# Refining a minibinder against flavodoxin

Flavodoxin is a small electron-transfer protein that carries a flavin cofactor. The site considered here combines polar loops, exposed aromatic side chains and an acidic patch.

Target sequence: MAKVILIYGSTTGNTEALAEAVASGLNEGGAEVTVKNVVDASVNELADYDSVVLGCSTWGEGELQDDFIDFYEEMPSISLTGKNAAVFGPGDSELYPDTFCRAVEILENRLKECGAEIIIESLKVDGDVEPAMGDAEAWGLKIAESL

Starting binder, 71 residues: SREKRFLRYAREAYNIMNFILKKSEDPEKAKEVVKEALKMIEEARKSKKWKEDFKNIFLFLESFGVVKLPL

Backbone model:
Amino acid sequence: MAKVILIYGSTTGNTEALAEAVASGLNEGGAEVTVKNVVDASVNELADYDSVVLGCSTWGEGELQDDFIDFYEEMPSISLTGKNAAVFGPGDSELYPDTFCRAVEILENRLKECGAEIIIESLKVDGDVEPAMGDAEAWGLKIAESL
Amino acid sequence: SREKRFLRYAREAYNIMNFILKKSEDPEKAKEVVKEALKMIEEARKSKKWKEDFKNIFLFLESFGVVKLPL
Repeated sequence: MAKVILIYGSTTGNTEALAEAVASGLNEGGAEVTVKNVVDASVNELADYDSVVLGCSTWGEGELQDDFIDFYEEMPSISLTGKNAAVFGPGDSELYPDTFCRAVEILENRLKECGAEIIIESLKVDGDVEPAMGDAEAWGLKIAESL
Repeated sequence: SREKRFLRYAREAYNIMNFILKKSEDPEKAKEVVKEALKMIEEARKSKKWKEDFKNIFLFLESFGVVKLPL
């Protein structure tokens, strides 16, 4: 049974809702998933998992959601060589057209820098997350089936 | 720092307020919403629970119906 940690950064709850749907898909696919808000997570615990899934909303000028910043800055202190990874997140292309879901790209690049293998195209949700909950669950299932 | 973190939240709220002013079909109501949000930001500046205050500010701005926030 593959061990997956899913870490999300969420201010108003939308990324948290997406994270719950992704986790449901992972469980459906037979993965053992641990879900944490990034404020409760440490980069050092990533070593205990086979796969790392990160979820983060995009702020302002293409920045990470605020709680994710410290975690992101600490990530170079660890190696994820031999681990699988995936990233998801919501954005709004009307509010921030030039930087849509850039936080997802930033985290994906950092995971690669740590040595992780990105195993699926990232899930980028534009606007309202509620219509995308089924897609998020399917995305999580697809991750688990690839493990 | 707290001060840098506060400014990030305030800047996000200002971006949303500017978007509301530009896109709203009811400009007088939009101005009232922005005025209230600015008041809420000033109260958050004095608050020990300012991150929670900003969550409420973002939800207030979203409730006006012009934008769905991915935050």

The binder's first helix lies against target Trp59, Tyr96 and the acidic patch around Asp66. Its third helix and C-terminal tail meet the target loop containing Thr11 and Thr12. Every structure and change in binding described here comes from prediction, with nothing measured. Each round mutates the binder and is compared with the running best, initially the starting design.

## The acidic patch and the tail

Round 1 changes arginine 5 to glutamine and leucine 69 to valine. Should these mutations be adopted, the target is predicted to be held more tightly. Binder Gln5 hydrogen-bonds to target Asp66, replacing salt bridges to Asp66 and Asp70. Binder Val69 loses a backbone hydrogen bond to target Asn14, but nearby binder Leu71 gains backbone hydrogen bonds to target Thr12 and Trp59. A better-seated tail may explain the gain, though neither mutation can be credited alone. Both carry forward.

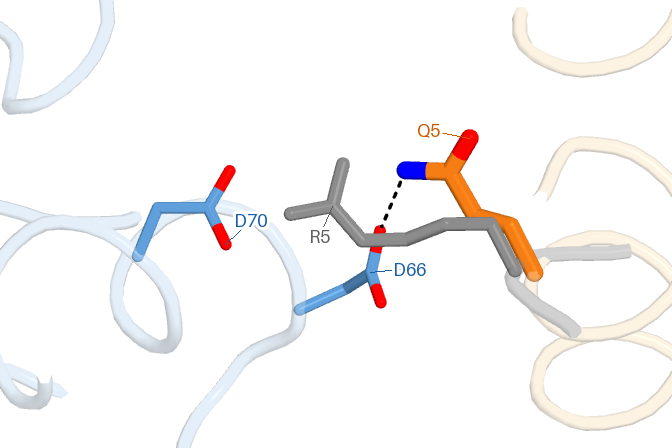
Arginine 5 to glutamine, with the old side chain gray, the new one orange, and target Asp66 and Asp70 blue. In every panel, a dashed line is a polar contact in that particular model; the text counts only contacts that most of the models share.

Round 2 changes glutamine 5 to arginine and leucine 71 to phenylalanine. The modelled complex is likely looser than with the running best. Binder Arg5 recovers its salt bridge to target Asp66. Binder Phe71 still rests on target Trp59, but its backbone trades hydrogen bonds with target Thr12, Ser57 and Trp59 for Ser10 and Thr15. The larger ring may displace the tail, although its effect is not isolated. Neither mutation is kept.

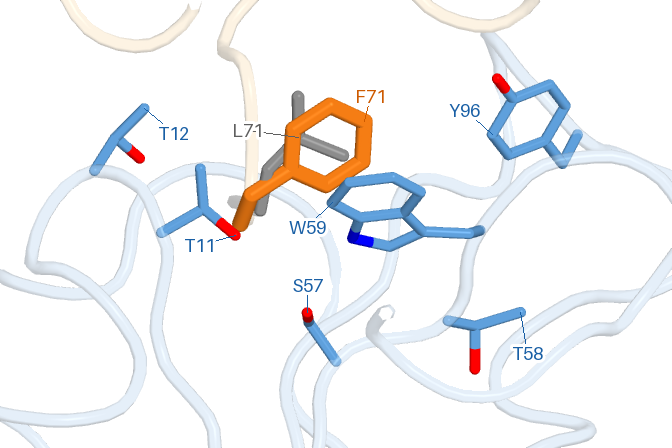
Leucine 71 to phenylalanine, beside target Thr11, Thr12, Ser57 and Trp59.

In round 3, what happens to predicted binding with leucine 71 to glutamine is that it goes down. Binder Gln71 hydrogen-bonds to target Trp59, but its backbone leaves target Thr11, Thr12 and Ser57 for Ser10 and Asn14. A nonpolar side chain may anchor the tail better, so leucine stays.

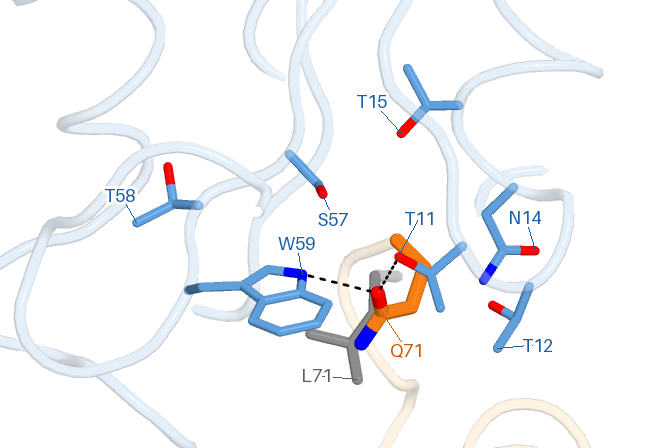
Leucine 71 to glutamine, beside target Thr11, Asn14, Ser57 and Trp59.

## The helices against the aromatic residues and threonine loop

Round 4 changes glutamate 12 to methionine. Should it be adopted, the target is expected to be held far more weakly. Binder Met12 still lies against target Trp59 and Tyr96, but loses glutamate's hydrogen bonds to Tyr96 and the target's Gly60 backbone. Filling the space is apparently no substitute for satisfying these polar groups. Glutamate stays.

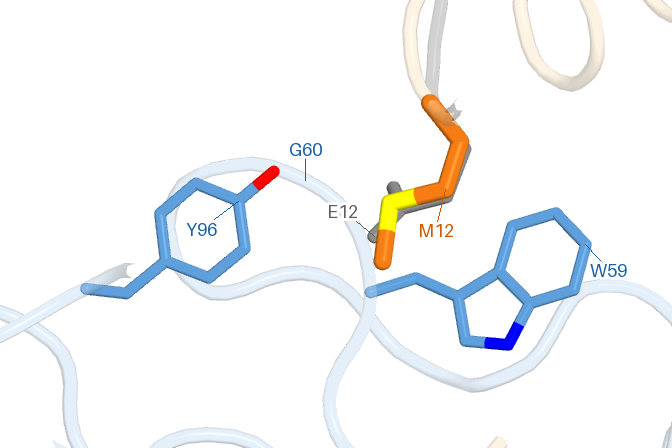
Glutamate 12 to methionine, beside target Trp59, Gly60 and Tyr96.

Round 5 changes tyrosine 9 to histidine and phenylalanine 58 to histidine. The predicted complex is likely looser than with the running best. Binder His9 preserves tyrosine's contacts with target Trp59 and Asp66, whereas binder His58 only grazes target Thr11 and Thr12. Binder Gln5 also loses its hydrogen bond. Poorer packing on the threonines is a plausible cause, but either mutation could contribute, and both are dropped.

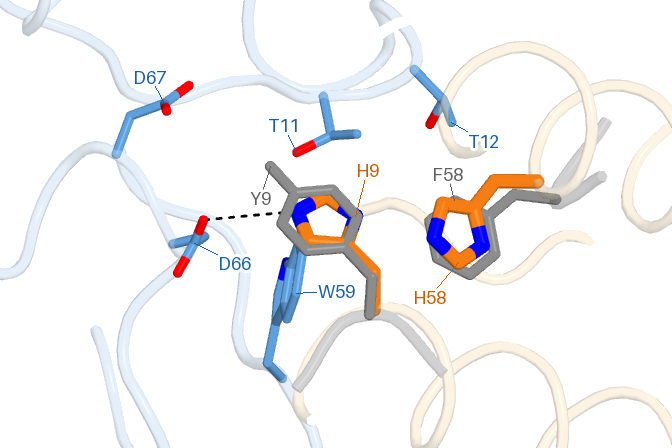
Tyrosine 9 and phenylalanine 58 to histidine, beside target Thr11, Thr12, Trp59 and Asp66.

In round 6, with lysine 51 to methionine and phenylalanine 58 to asparagine, computed binding goes down sharply. Beforehand, binder Lys51 only brushes target Asp67, while binder Phe58 covers target Thr11 and Thr12. The variant cannot be placed reliably, so there are no new contacts to interpret, and losing the ring is only a suspected cause. The running best stands.

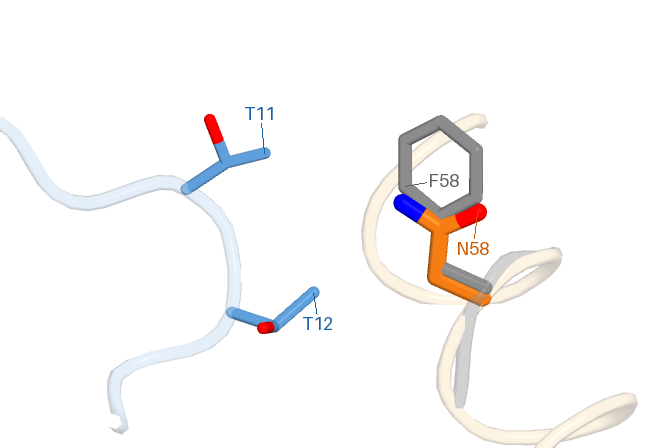
Phenylalanine 58 to asparagine, overlaid on the earlier design's pose beside target Thr11 and Thr12.

## Along the first helix

Round 7 changes phenylalanine 19 to glutamine. Should it be adopted, the target is predicted to be held more weakly. The ring spans target Glu94 and Leu95, whereas glutamine reaches only Leu95. Binder Asn15 also loses its hydrogen bond to target Tyr96, suggesting that the ring helps seat this stretch of helix. Phenylalanine stays.

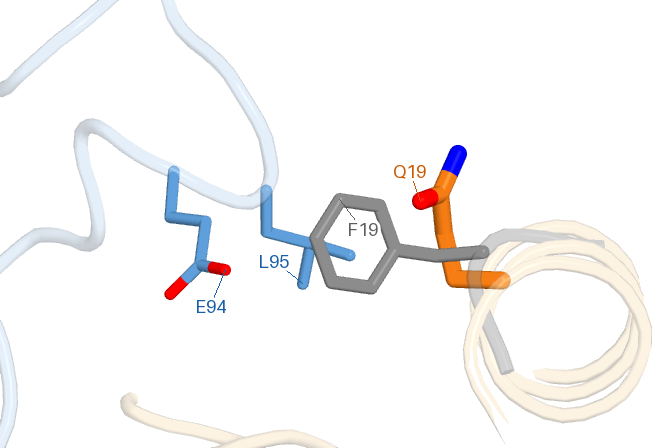
Phenylalanine 19 to glutamine, beside target Glu94 and Leu95.

Round 8 changes asparagine 15 to aspartate. The modelled complex is likely about as tight as with the running best. These similarly shaped side chains both lean on target Tyr96 and hydrogen-bond to it, which may be why the added charge is tolerated. Asparagine is retained.

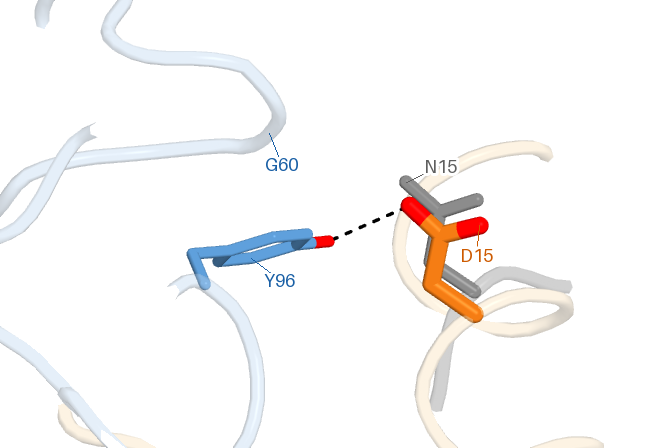
Asparagine 15 to aspartate, beside target Gly60 and Tyr96.

In round 9, what happens to predicted binding with tyrosine 9 to tryptophan is that it roughly stays put. Binder Trp9 maintains the packing against target Trp59 and Asp66 and the hydrogen bond to Asp66. It also reaches target Thr11, without evident benefit. Either large aromatic seems to serve, and tyrosine stays.

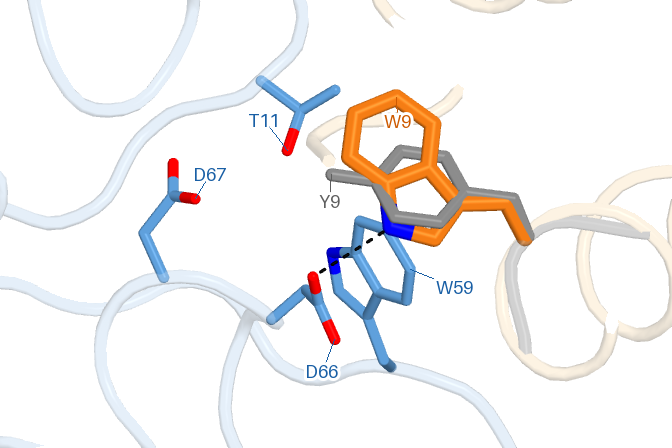
Tyrosine 9 to tryptophan, beside target Thr11, Trp59 and Asp66.

Round 10 changes phenylalanine 19 to isoleucine. Should it be adopted, a weaker hold on the target is expected. Like glutamine, isoleucine keeps target Leu95 but loses Glu94, and binder Asn15 again gives up its hydrogen bond to target Tyr96. Since polar and nonpolar replacements behave alike, the ring's reach probably matters more than hydrophobicity alone. The mutation is dropped.

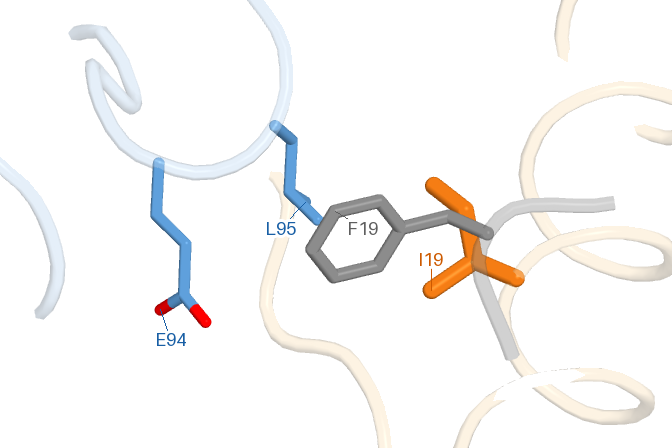
Phenylalanine 19 to isoleucine, beside target Glu94 and Leu95.

Round 11 changes arginine 8 to lysine and glutamate 12 to aspartate. The computed complex is likely looser than with the running best. Binder Lys8 pairs with target Glu63, leaving arginine's partners, Asp66 and Ile69. Binder Asp12 keeps the hydrogen bonds to target Gly60 and Tyr96 but no longer nestles against Trp59 or Tyr96. Both charges are conserved, so shape appears to matter at one or both positions. Neither mutation is kept.

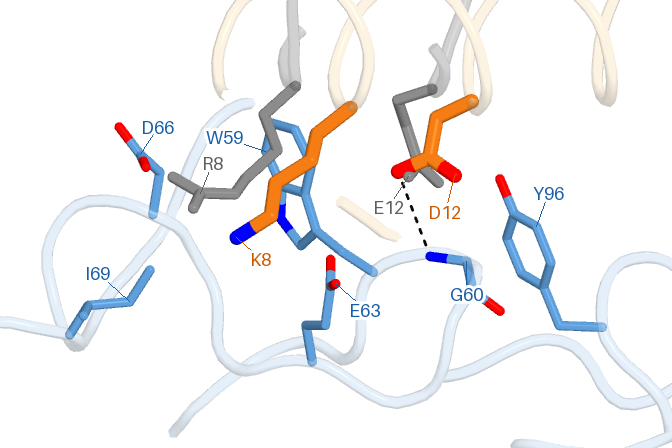
Arginine 8 to lysine and glutamate 12 to aspartate, beside target Trp59, Glu63, Asp66 and Tyr96.

In round 12, with glutamate 12 to isoleucine, predicted binding falls steeply. Binder Ile12 retains only the contact with target Trp59 and, like methionine, makes no hydrogen bond to target Gly60 or Tyr96. Salt bridges gained by binder Arg8 and Lys51 apparently cannot compensate. Glutamate stays.

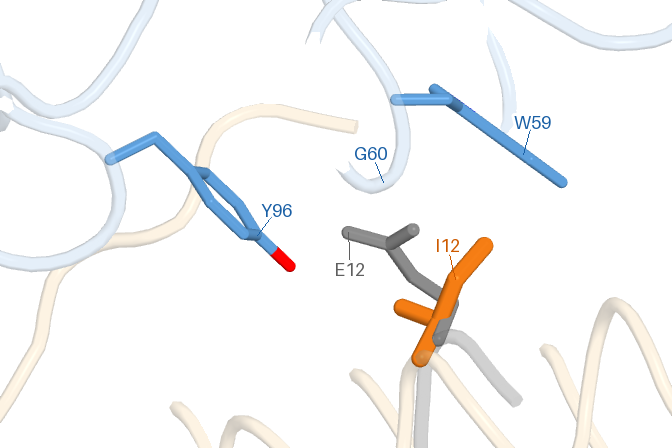
Glutamate 12 to isoleucine, beside target Trp59, Gly60 and Tyr96.

## The tail and the surface around target Trp59 and Asp66

Round 13 changes proline 70 to valine. Should it be adopted, the target is predicted to be held more tightly. Both residues sit against target Asn14, Pro90 and Gly91, so local contacts do not explain the gain. Removing proline's backbone constraint may let the binder settle differently: its Arg8 regains a salt bridge to target Glu63 and a hydrogen bond to the Leu64 backbone. Val70 joins the running best.

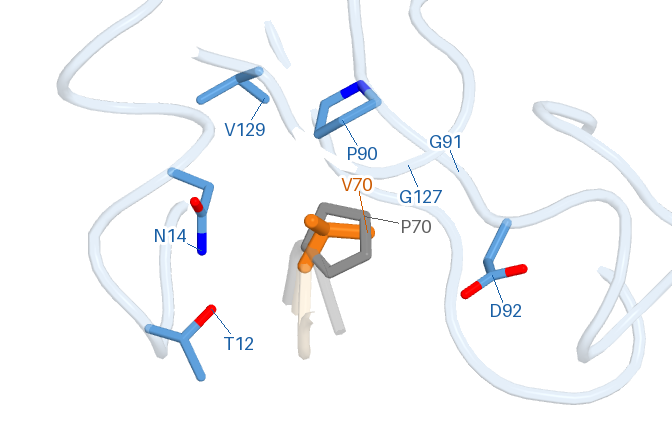
Proline 70 to valine, beside target Asn14, Pro90, Gly91 and Gly127.

Round 14 changes glutamate 12 to asparagine and leucine 71 to valine. The predicted complex is likely far looser than with the running best. No dependable arrangement emerges, leaving the new contacts unknown. Both original residues touch target Trp59, and earlier rounds cast suspicion on losing the carboxylate, but the shorter tail side chain could also contribute. Both mutations are dropped.

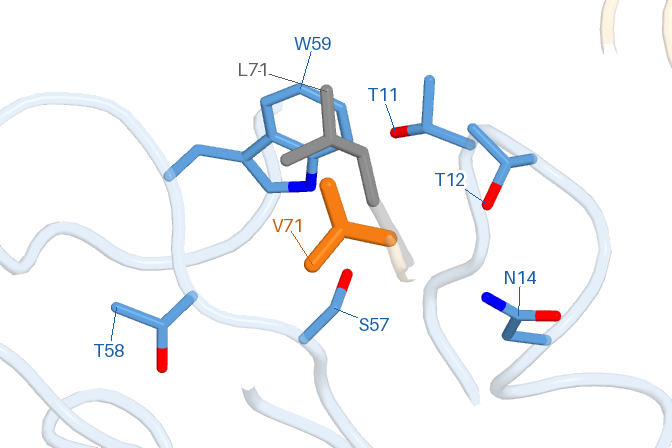
Leucine 71 to valine, beside target Thr11, Thr12, Ser57 and Trp59.

In round 15, what happens to computed binding with tyrosine 9 to leucine is that it drops greatly. Binder Leu9 still meets target Trp59 but loses contact with Asp66, and binder Glu12 now sits near the like charge of target Glu63. Given that tryptophan is tolerated, this position seems to need a ring spanning target Trp59 and Asp66. Tyrosine stays.

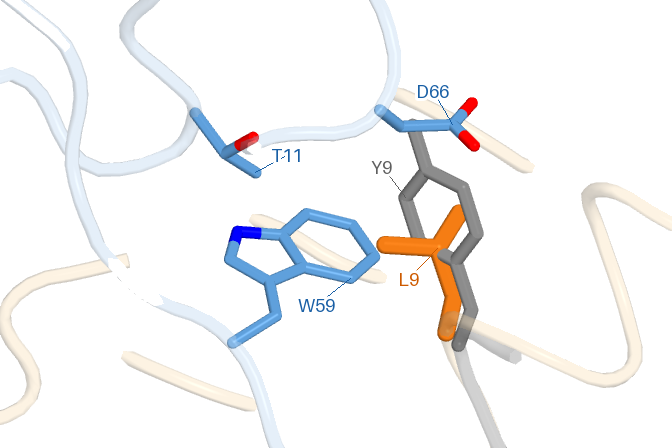
Tyrosine 9 to leucine, beside target Thr11, Trp59 and Asp66.

Round 16 changes tyrosine 9 to histidine and glutamate 12 to lysine. Should both be adopted, the target is expected to be held far more weakly. The binder's placement is too uncertain to read contacts from. Lysine cannot accept the hydrogen bonds glutamate receives from target Gly60 and Tyr96, a plausible cause, though histidine may share responsibility. Neither is kept.

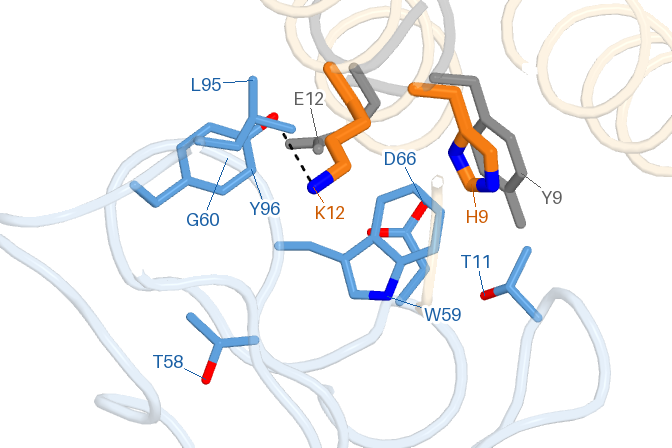
Tyrosine 9 to histidine and glutamate 12 to lysine, beside target Trp59, Gly60, Asp66 and Tyr96.

Round 17 changes glutamine 5 to histidine. The modelled complex is likely tighter than with the running best. At this stage binder Gln5 offers target Asp66 only a hydrogen bond, which histidine keeps while adding packing. Binder Tyr9 loses its own hydrogen bond to that aspartate but gains contact with target Thr11. A snugger fit may outweigh the lost bond, and His5 carries forward.

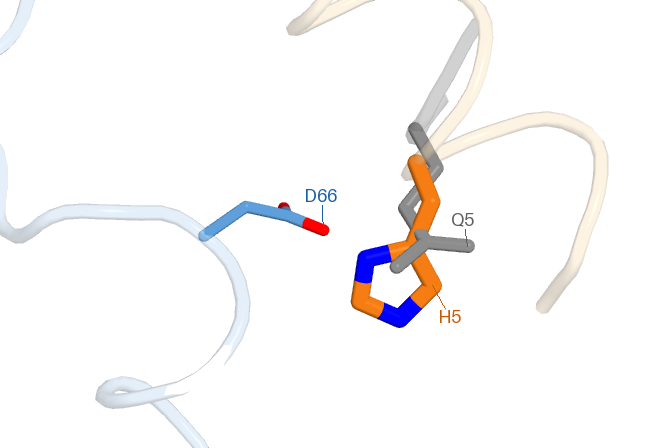
Glutamine 5 to histidine, beside target Asp66.

In round 18, with leucine 71 to isoleucine, predicted binding stays about level. Binder Ile71 still rests on target Trp59. Its backbone keeps the hydrogen bonds to target Thr11 and Ser57 while exchanging Thr12 for Trp59. Either aliphatic side chain seems able to seat the tail, and leucine is retained.

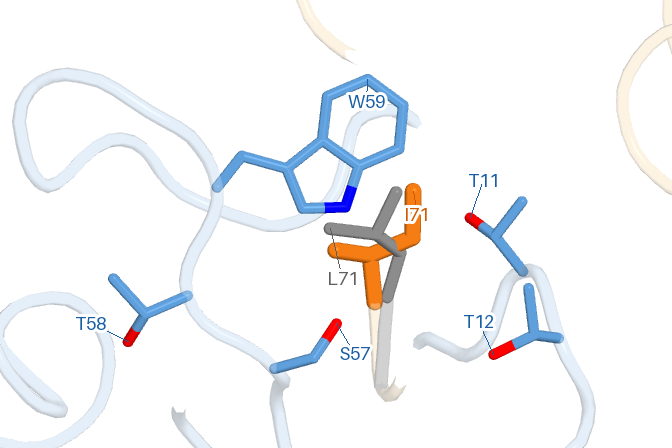
Leucine 71 to isoleucine, beside target Thr11, Thr12, Ser57 and Trp59.

## The whole interface

The best design comes from round 17 and is predicted to bind far better than the start. Its net mutations are arginine 5 to histidine, leucine 69 to valine and proline 70 to valine.

Final binder: SREKHFLRYAREAYNIMNFILKKSEDPEKAKEVVKEALKMIEEARKSKKWKEDFKNIFLFLESFGVVKVVL

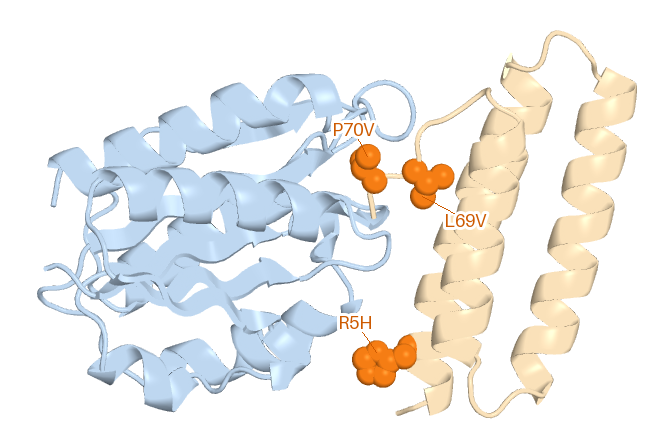
The final complex, with flavodoxin pale blue, the binder pale orange and side chains that differ from the start as orange spheres.

On the binder's first helix, the predictions most strongly favor glutamate at position 12, hydrogen-bonded to target Gly60 and Tyr96, and tyrosine or tryptophan at 9, spanning target Trp59 and Asp66. They also favor histidine at 5 against target Asp66 and phenylalanine at 19 across target Glu94 and Leu95, while position 15 accepts asparagine or aspartate. In the tail, they favor valine at 70 and leucine or isoleucine at 71, whose backbone bonds to target Thr11 and Ser57. Binder Arg8, Phe58 and Val69 look worth keeping, though that evidence comes only from paired mutations.

The predictions argue against nonpolar residues at binder position 12, giving up the rings at 9 or 19, and glutamine at 71. Although the site is acidic, extra salt bridges alone do not reliably improve predicted binding. The favored binder combines close packing with well-placed hydrogen bonds.